A tyrosine sits between a nonpolar patch and a group of charged side chains on the strands of this target, a virion structural protein from unclassified Caudoviricetes. A helical minibinder of 78 residues was modelled against that surface. All structures and binding effects described here came from computer prediction, not from experiments.

Target sequence: MATKINRGVMYSGTHGNDATAVGIHAGGCASGDIIEFGKLPPGVGIKRVVVGTDRANASAAAEVAIIKDDGSKVVLLTGADINNKMTSADLMLNDVGFDQPLLQVTVSGGAVSASSKLAVYVEYVTLGTK

Starting binder sequence: SAREIFRRIRDEMRQASSREDVSIVMLRFLMLMMESDEANAGRIVEIADEIREHVGNRERLEEKFDQMEEVVREMDSS

Backbone model:
Amino acid sequence: MATKINRGVMYSGTHGNDATAVGIHAGGCASGDIIEFGKLPPGVGIKRVVVGTDRANASAAAEVAIIKDDGSKVVLLTGADINNKMTSADLMLNDVGFDQPLLQVTVSGGAVSASSKLAVYVEYVTLGTK
Amino acid sequence: SAREIFRRIRDEMRQASSREDVSIVMLRFLMLMMESDEANAGRIVEIADEIREHVGNRERLEEKFDQMEEVVREMDSS
Repeated sequence: MATKINRGVMYSGTHGNDATAVGIHAGGCASGDIIEFGKLPPGVGIKRVVVGTDRANASAAAEVAIIKDDGSKVVLLTGADINNKMTSADLMLNDVGFDQPLLQVTVSGGAVSASSKLAVYVEYVTLGTK
Repeated sequence: SAREIFRRIRDEMRQASSREDVSIVMLRFLMLMMESDEANAGRIVEIADEIREHVGNRERLEEKFDQMEEVVREMDSS
């Protein structure tokens, strides 16, 4: 049974040509659970994503995706190993237009323990900056 | 213990050779710090982003490390 967990905390760095968003989820989750972190600013191009946990979580894997305003899903990273590991991918600048995409992570393969932190990092560029 | 955690992170950052490595180290640092003071997470992410931007500029990096240590010191104060 998949459960949407709206418990992620989003933080943003200093904005310029490059910017970052960081989501941290505590308290663990079951395999199949979806962790909703928050919306990215409109008009961004996504350059890089990192996802992982800080503890042994055997078989746990993650999908990182954004949900656009119309409900459509764009998968940024799939099958990422998060067993005490950070997995990263460089992206071909994914321009989301004027949407404010919702960042989410779906866990599969295994659970994430309650004592673990699950983290997601997104590097993006905003339009119209020097 | 926040100071001790950051001192270890600072050593890892000096060994890191790319923006990619710095980002991963800082994410691990933030994950550890979330247990103690979520209110300062925004400040930590801001300084970490500036550290990432200055990889390869030793003088600027040390300035940003000093700024992070100040935040960490405030977190350890009662």

That tyrosine, the target's Y121, lay beneath the binder's S23 and L27. The binder's second helix covered the target's V50, M86 and A119, while its third ran from the target's Y11 toward D18. Each variant was built on the baseline, meaning the best design so far. Below, swapped residues always belong to the binder, and the residues they touch belong to the target.

The first variant combined A41L and E46Y in the third helix, where A41 rested on Y11 and E46 had no steady partner. Predicted binding was essentially unchanged, so the starting design remained the baseline. L41 still met Y11 and Y46 found no lasting contact, suggesting that the added bulk bought little.

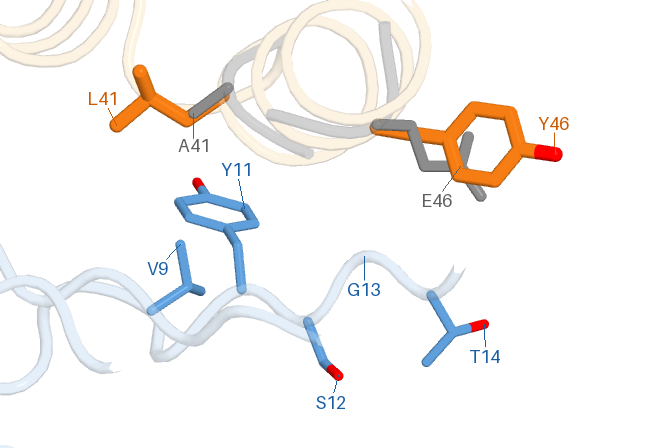
A41L and E46Y near the target's V9 and Y11 to T14, with old side chains gray, new ones orange and target residues blue. In every panel, a dashed line is a polar contact in that particular model; the text goes by what most predictions agree on, which may be fewer bonds.

Next came E46D with R52A, removing an arginine that hydrogen-bonded to Y121 and formed a salt bridge with E123. Again, predicted binding held about level, and neither swap was kept. A52 lost those contacts and D46 only grazed S12, G13 and T14. Exposed polar contacts compete with water, which may explain why losing them cost so little here.

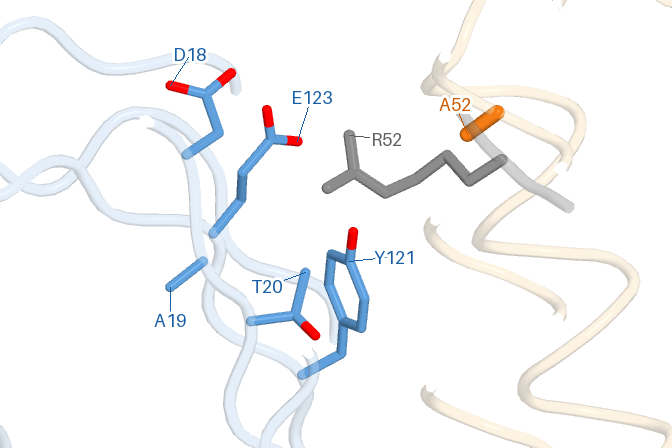
R52A with the target's D18, A19, T20, Y121 and E123.

M31R, M34Y and E46L were tried together. M31 lay against T53, D54, M86, K117 and A119, and the loop residue M34 touched Y11 and I24. Predicted binding was weaker, and the variant was dropped. The model could not place it reliably, so its contacts are unknown. An arginine in a partly nonpolar site beside K117 is one plausible cause.

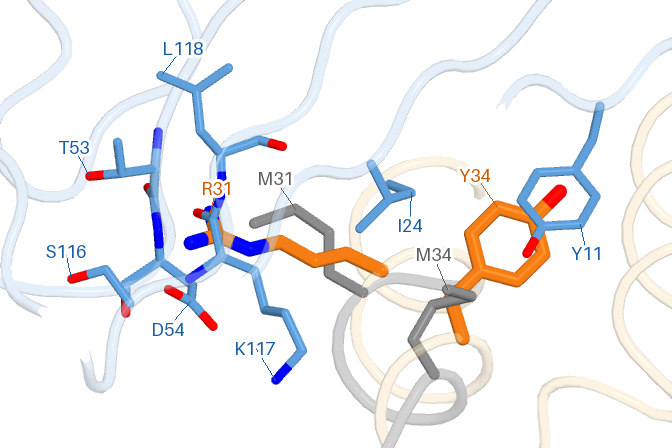
M31R and M34Y laid onto the baseline's pose, near the target's Y11, I24, T53, D54 and K117.

E46T alone shortened the unpartnered glutamate and removed its charge. This made no real difference to predicted binding, and the baseline stood. T46 also lacked a steady contact, as expected of a position at the rim.

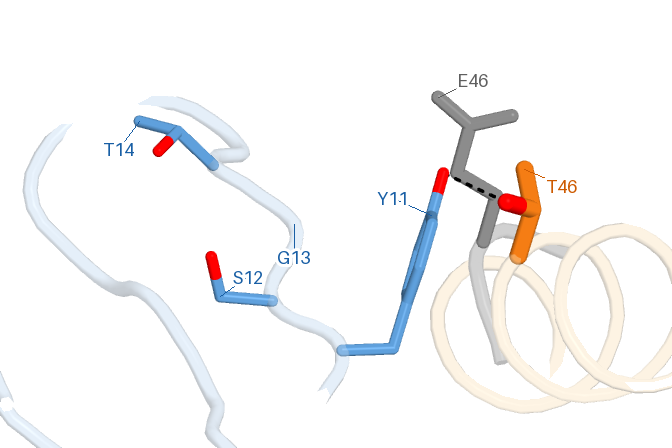
E46T beside the target's Y11, S12, G13 and T14.

D49V and E53Q took two acids out of the third helix. D49 had touched G13 and hydrogen-bonded to T20, while E53 sat near the similarly charged D18. Predicted binding became stronger, making this the new baseline. V49 settled on G13 and T14, Q53 met H15 and hydrogen-bonded to D18, and the binder's R52 gained a hydrogen bond to T20. Relief of repulsion near D18 is a likely reason, though the two swaps cannot be credited separately.

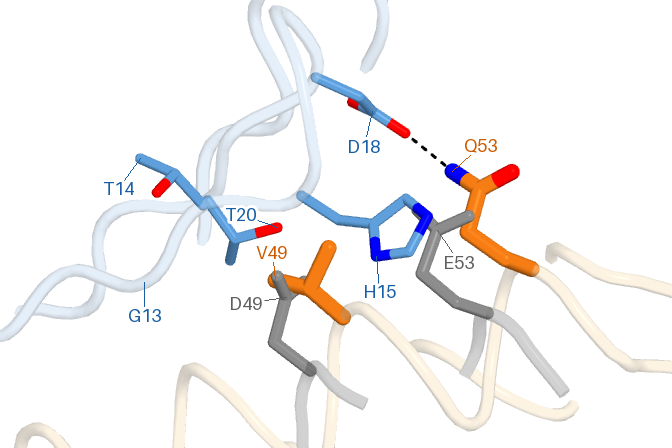
D49V and E53Q among the target's G13, T14, H15, D18 and T20.

G42N gave a side chain to a third-helix glycine that had only brushed S12. The result was stronger predicted binding, and the swap was carried forward. N42 hydrogen-bonded to the backbone of S12, probably anchoring the helix to that strand. Farther along, the binder's V49 shifted onto D18 and A19, and its Q53 lost the bond to D18.

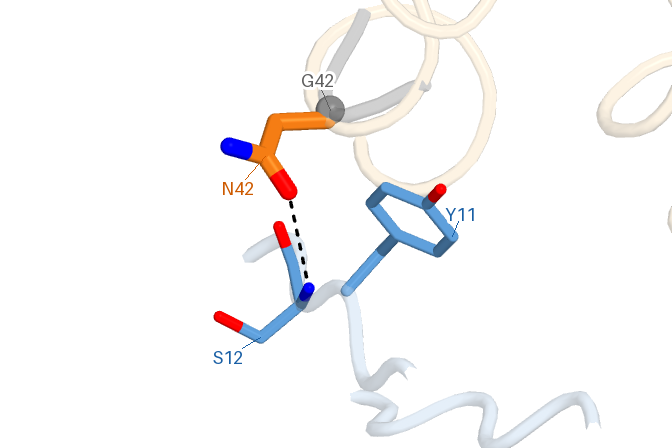
G42N beside the target's Y11 and S12.

M26R and E46Q changed a second-helix methionine with no steady target contact and a glutamate that skimmed G13 and T14. Predicted binding was far weaker, and both were discarded. Yet R26 reached Y121 and E123, and Q46 bonded to the backbone of T14. The binder's E35 did lose its salt bridge to K117, but the contacts do not readily explain so large a drop.

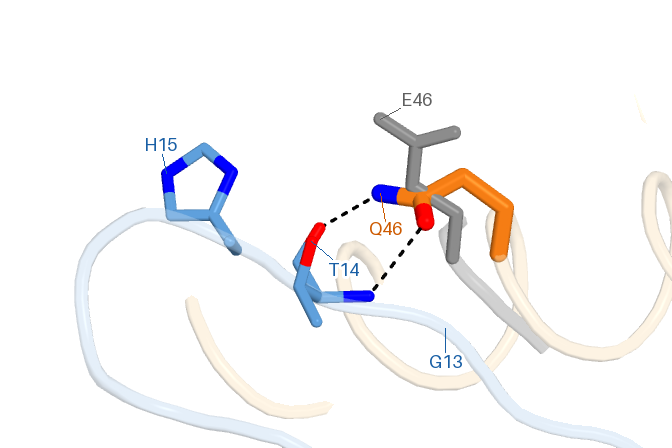
E46Q with the target's G13, T14 and H15.

L27V, A41T and R52L followed. L27 spanned V50, M86, A119 and Y121, and A41 touched Y11. R52 by now paired with D18 and E123 and hydrogen-bonded to A19, T20 and Y121. This variant had weaker predicted binding and was set aside. V27 no longer reached V50 or A119, T41 stayed on Y11, and L52 kept only a contact with Y121. Underfilling the nonpolar patch may have mattered, as may the loss of the arginine's enlarged network.

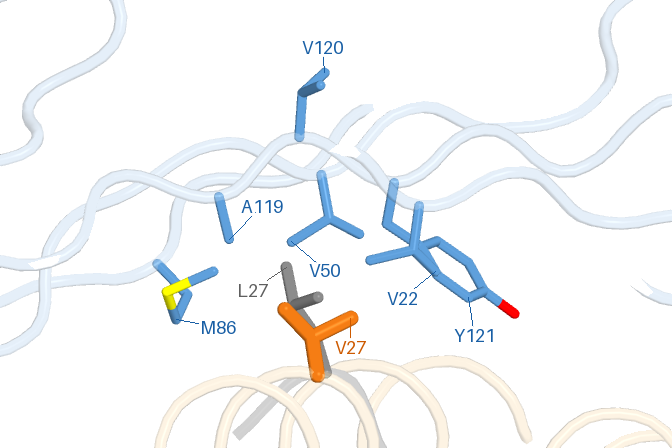
L27V over the target's V22, V50, M86, A119, V120 and Y121.

M34S, E38P and A41L changed the binder's loop and the start of its third helix. All three old residues touched Y11, with M34 also on I24 and E38 supplying a hydrogen bond. Predicted binding was far stronger, and all three entered the baseline. S34 stayed on I24 and hydrogen-bonded to K117, P38 lightly touched Y11, and L41 lay against it. Proline often suits the first turn of a helix and may have steadied this corner. A41L had done little alongside E46Y, so any benefit from it may depend on context.

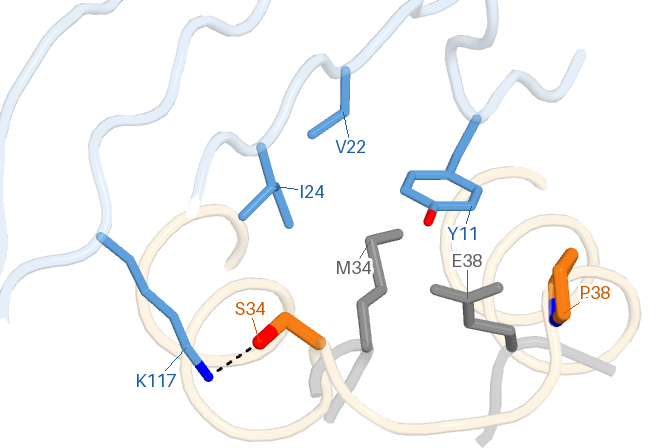
M34S and E38P near the target's Y11, V22, I24 and K117.

M26F put an aromatic ring where the methionine had no lasting target contact. Predicted binding weakened, so M26 stayed. F26 did reach Y121, as R26 had. Both variants may have disturbed the packing between the binder's own helices, which target contacts would not reveal.

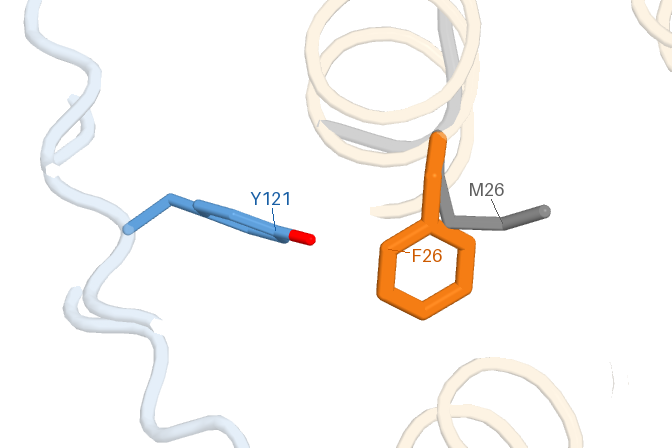
M26F beside the target's Y121.

N42D was paired with E50Y. N42 touched Y11 and bonded to the S12 backbone, while E50, on the same helix, leaned on H15. The pair gave much weaker predicted binding and was not adopted. D42 and Y50 preserved these contacts, leaving the loss largely unexplained, though holding a charge against a strand could be costly.

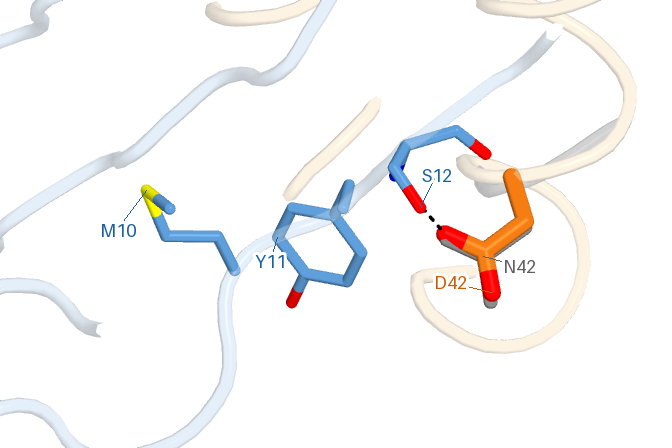
N42D with the target's M10, Y11 and S12.

S34N enlarged the loop serine that touched I24 and hydrogen-bonded to K117. Binding was predicted to be weaker, and the serine was retained. N34 touched both partners but lacked the hydrogen bond, suggesting that the short hydroxyl fitted this spot better than an amide.

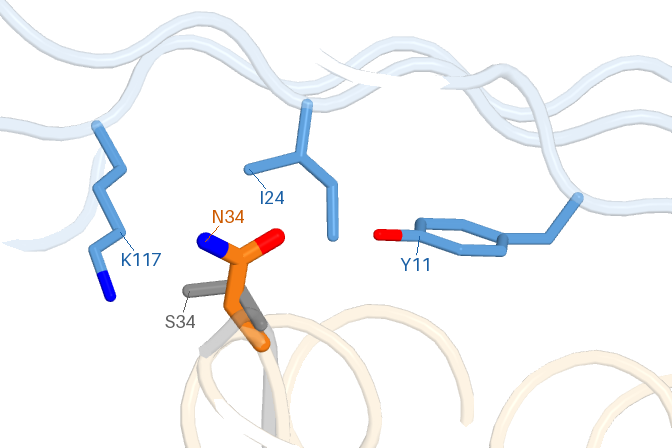
S34N near the target's Y11, I24 and K117.

E46F and Q53T replaced the glutamate skimming G13 and T14 and a glutamine that now bonded to the backbone of H15. Weaker predicted binding left the baseline in place. F46 lay on G13 and T14, while T53 touched H15 without the hydrogen bond. The threonine was perhaps too short to make it.

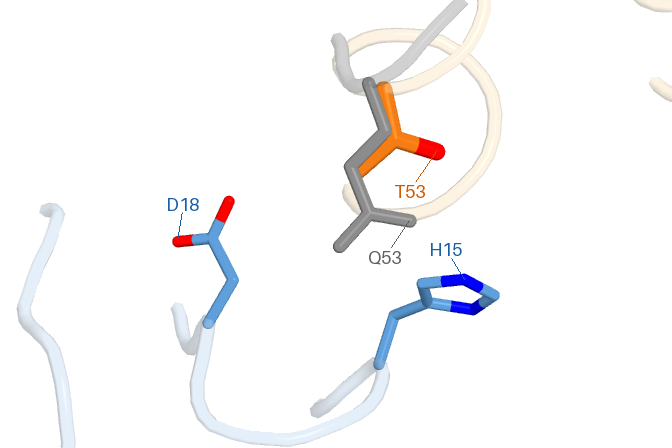
Q53T with the target's H15 and D18.

E20F changed a second-helix glutamate that hydrogen-bonded to S88. Predicted binding turned far weaker, and E20 was kept. F20 met R48 and S88 but could not form that bond, and the binder's I24 came away from M86. A large ring apparently suited this polar edge poorly.

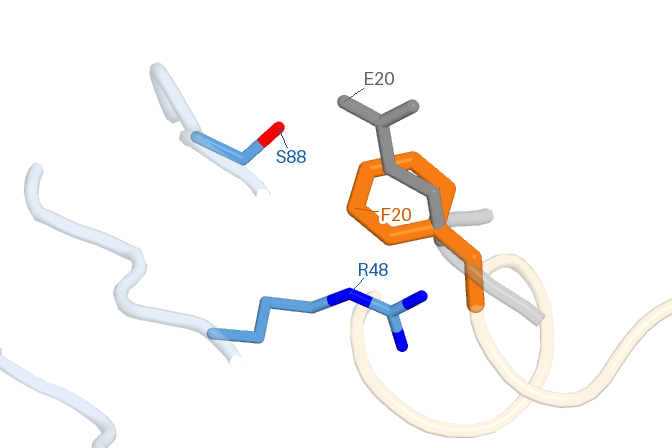
E20F beside the target's R48 and S88.

In the variant carrying I24L and E50N, the old isoleucine had touched V50 and M86, and the glutamate H15. Predicted binding was much weaker, so neither swap survived. N50 remained on H15, whereas L24 held V50 but lost M86. Side-chain shape may matter on this patch, although the loss of the acid at position 50 could also have contributed.

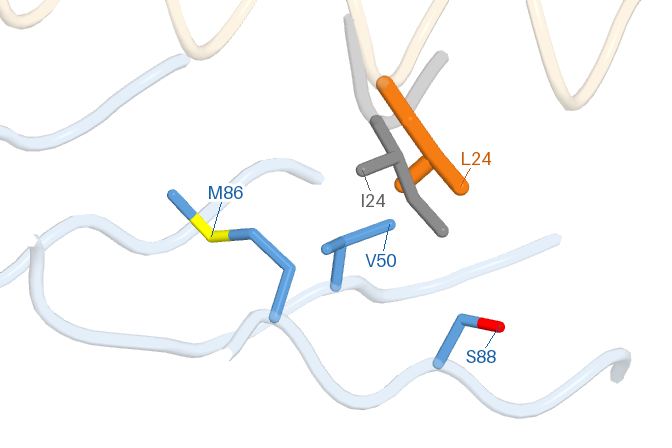
I24L near the target's V50, M86 and S88.

S23M, S34G and E50D came next. S23 hydrogen-bonded to Y121 and E123, S34 bonded to K117, and E50 rested on H15. Far weaker binding was predicted, and the baseline held. M23 met T20 and Y121, G34 hardly reached K117, and D50 hydrogen-bonded to H15. The binder's I24 and L27 both left M86, so the larger methionine may have levered the helix away, with the lost loop bond another possible cost.

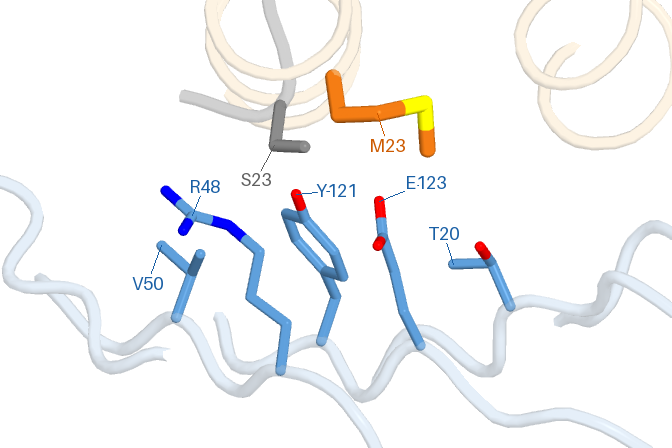
S23M among the target's T20, R48, V50, Y121 and E123.

E46Y was then tried alone, replacing the glutamate that grazed G13 and T14. Predicted binding stayed about the same, and the swap was not kept. Y46 now rested on both residues, but the binder's V49 left D18 and A19, so contacts seem to have been traded rather than added.

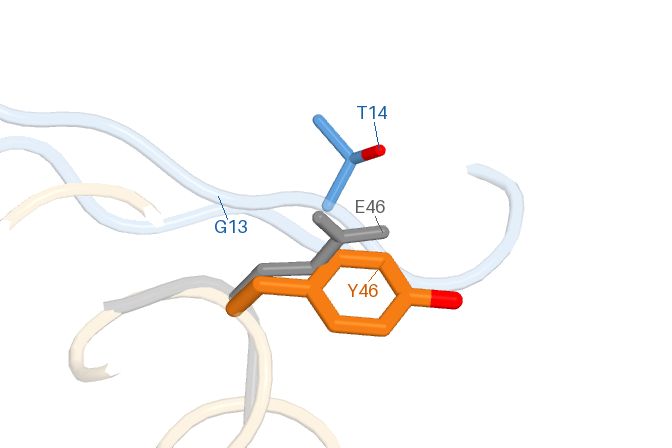
E46Y beside the target's G13 and T14.

R19K, S23A and E46T shortened three side chains. R19 only grazed R48, S23 bonded to Y121 and E123, and E46 skimmed G13 and T14. Predicted binding grew stronger, and this became the baseline. A23 rested on Y121 without the hydrogen bonds, while K19 and T46 made only glancing contacts. Alanine favors helices and may have sat more easily against the ring, but it was not tested alone.

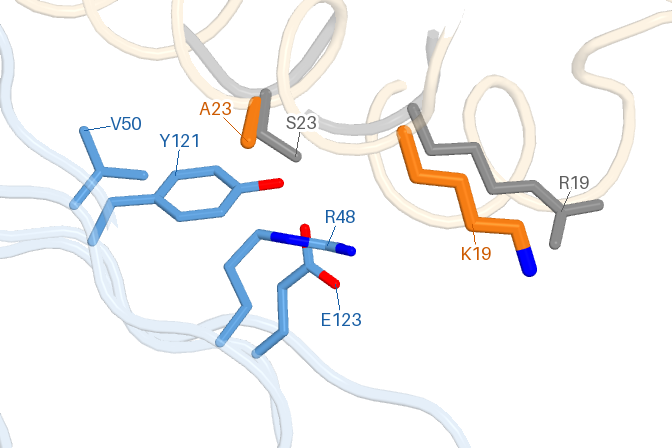
S23A and R19K near the target's R48, V50, Y121 and E123.

K19D and M31F changed a lysine that brushed R48 and E123 and the methionine lying on T53, D54, M86, K117 and A119. Predicted binding was far weaker, and both were rejected. D19 only grazed R48, while F31 kept the methionine's partners and added L118. A rigid ring may fit less well than a flexible chain, or the new acid may be unwelcome near E123.

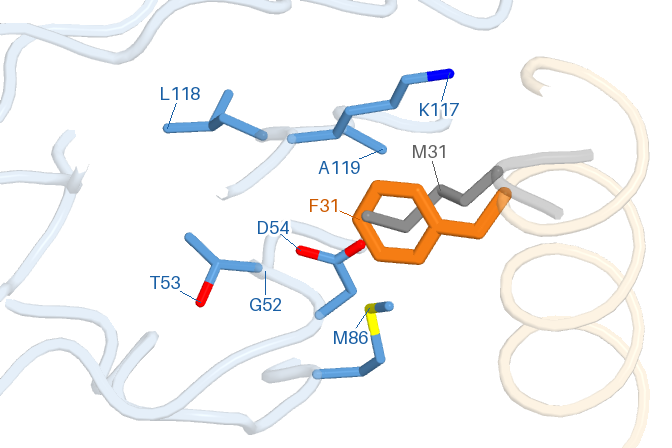
M31F among the target's G52, T53, D54, M86, K117, L118 and A119.

The best design overall carried R19K, S23A, M34S, E38P, A41L, G42N, E46T, D49V and E53Q. Its predicted binding was far stronger than that of the starting design, and its interface was modelled with confidence.

Final binder sequence: SAREIFRRIRDEMRQASSKEDVAIVMLRFLMLMSESDPANLNRIVTIAVEIRQHVGNRERLEEKFDQMEEVVREMDSS

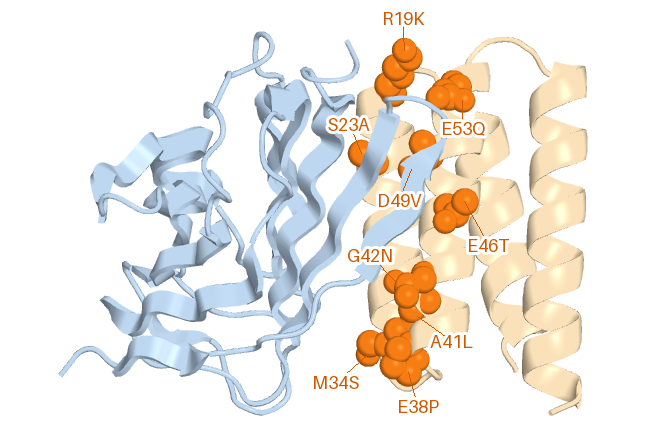
The final complex, with the target pale blue, the binder pale orange and side chains that differ from the start as orange spheres.

For this target, the predictions favor a well-fitted aliphatic core, with the binder's I24, L27 and M31 over the target's V50, M86 and A119, and a small residue at position 23 against the target's Y121. On the third helix, they favor the binder's P38, L41 and V45 around the target's Y11, with uncharged V49 and Q53 near the target's H15 and D18. Several of these preferences rest on swaps made in groups.

The clearest single-swap evidence favors three polar binder residues: E20 bonding to the target's S88, S34 to its K117, and N42 to its S12 backbone. The binder's R52 also linked the target's D18 and E123, although an early variant tolerated its loss, and position 46 accepted varied side chains.

The predictions argue against acids facing the target's D18, bulk at binder positions 20 and 23, and a shorter side chain at 27. Every variant that replaced the binder's M26, M31 or E50 had weaker predicted binding, though only M26 was changed in isolation. Extra contacts alone were a poor guide, and the models generally preferred modest side chains that fitted the surface.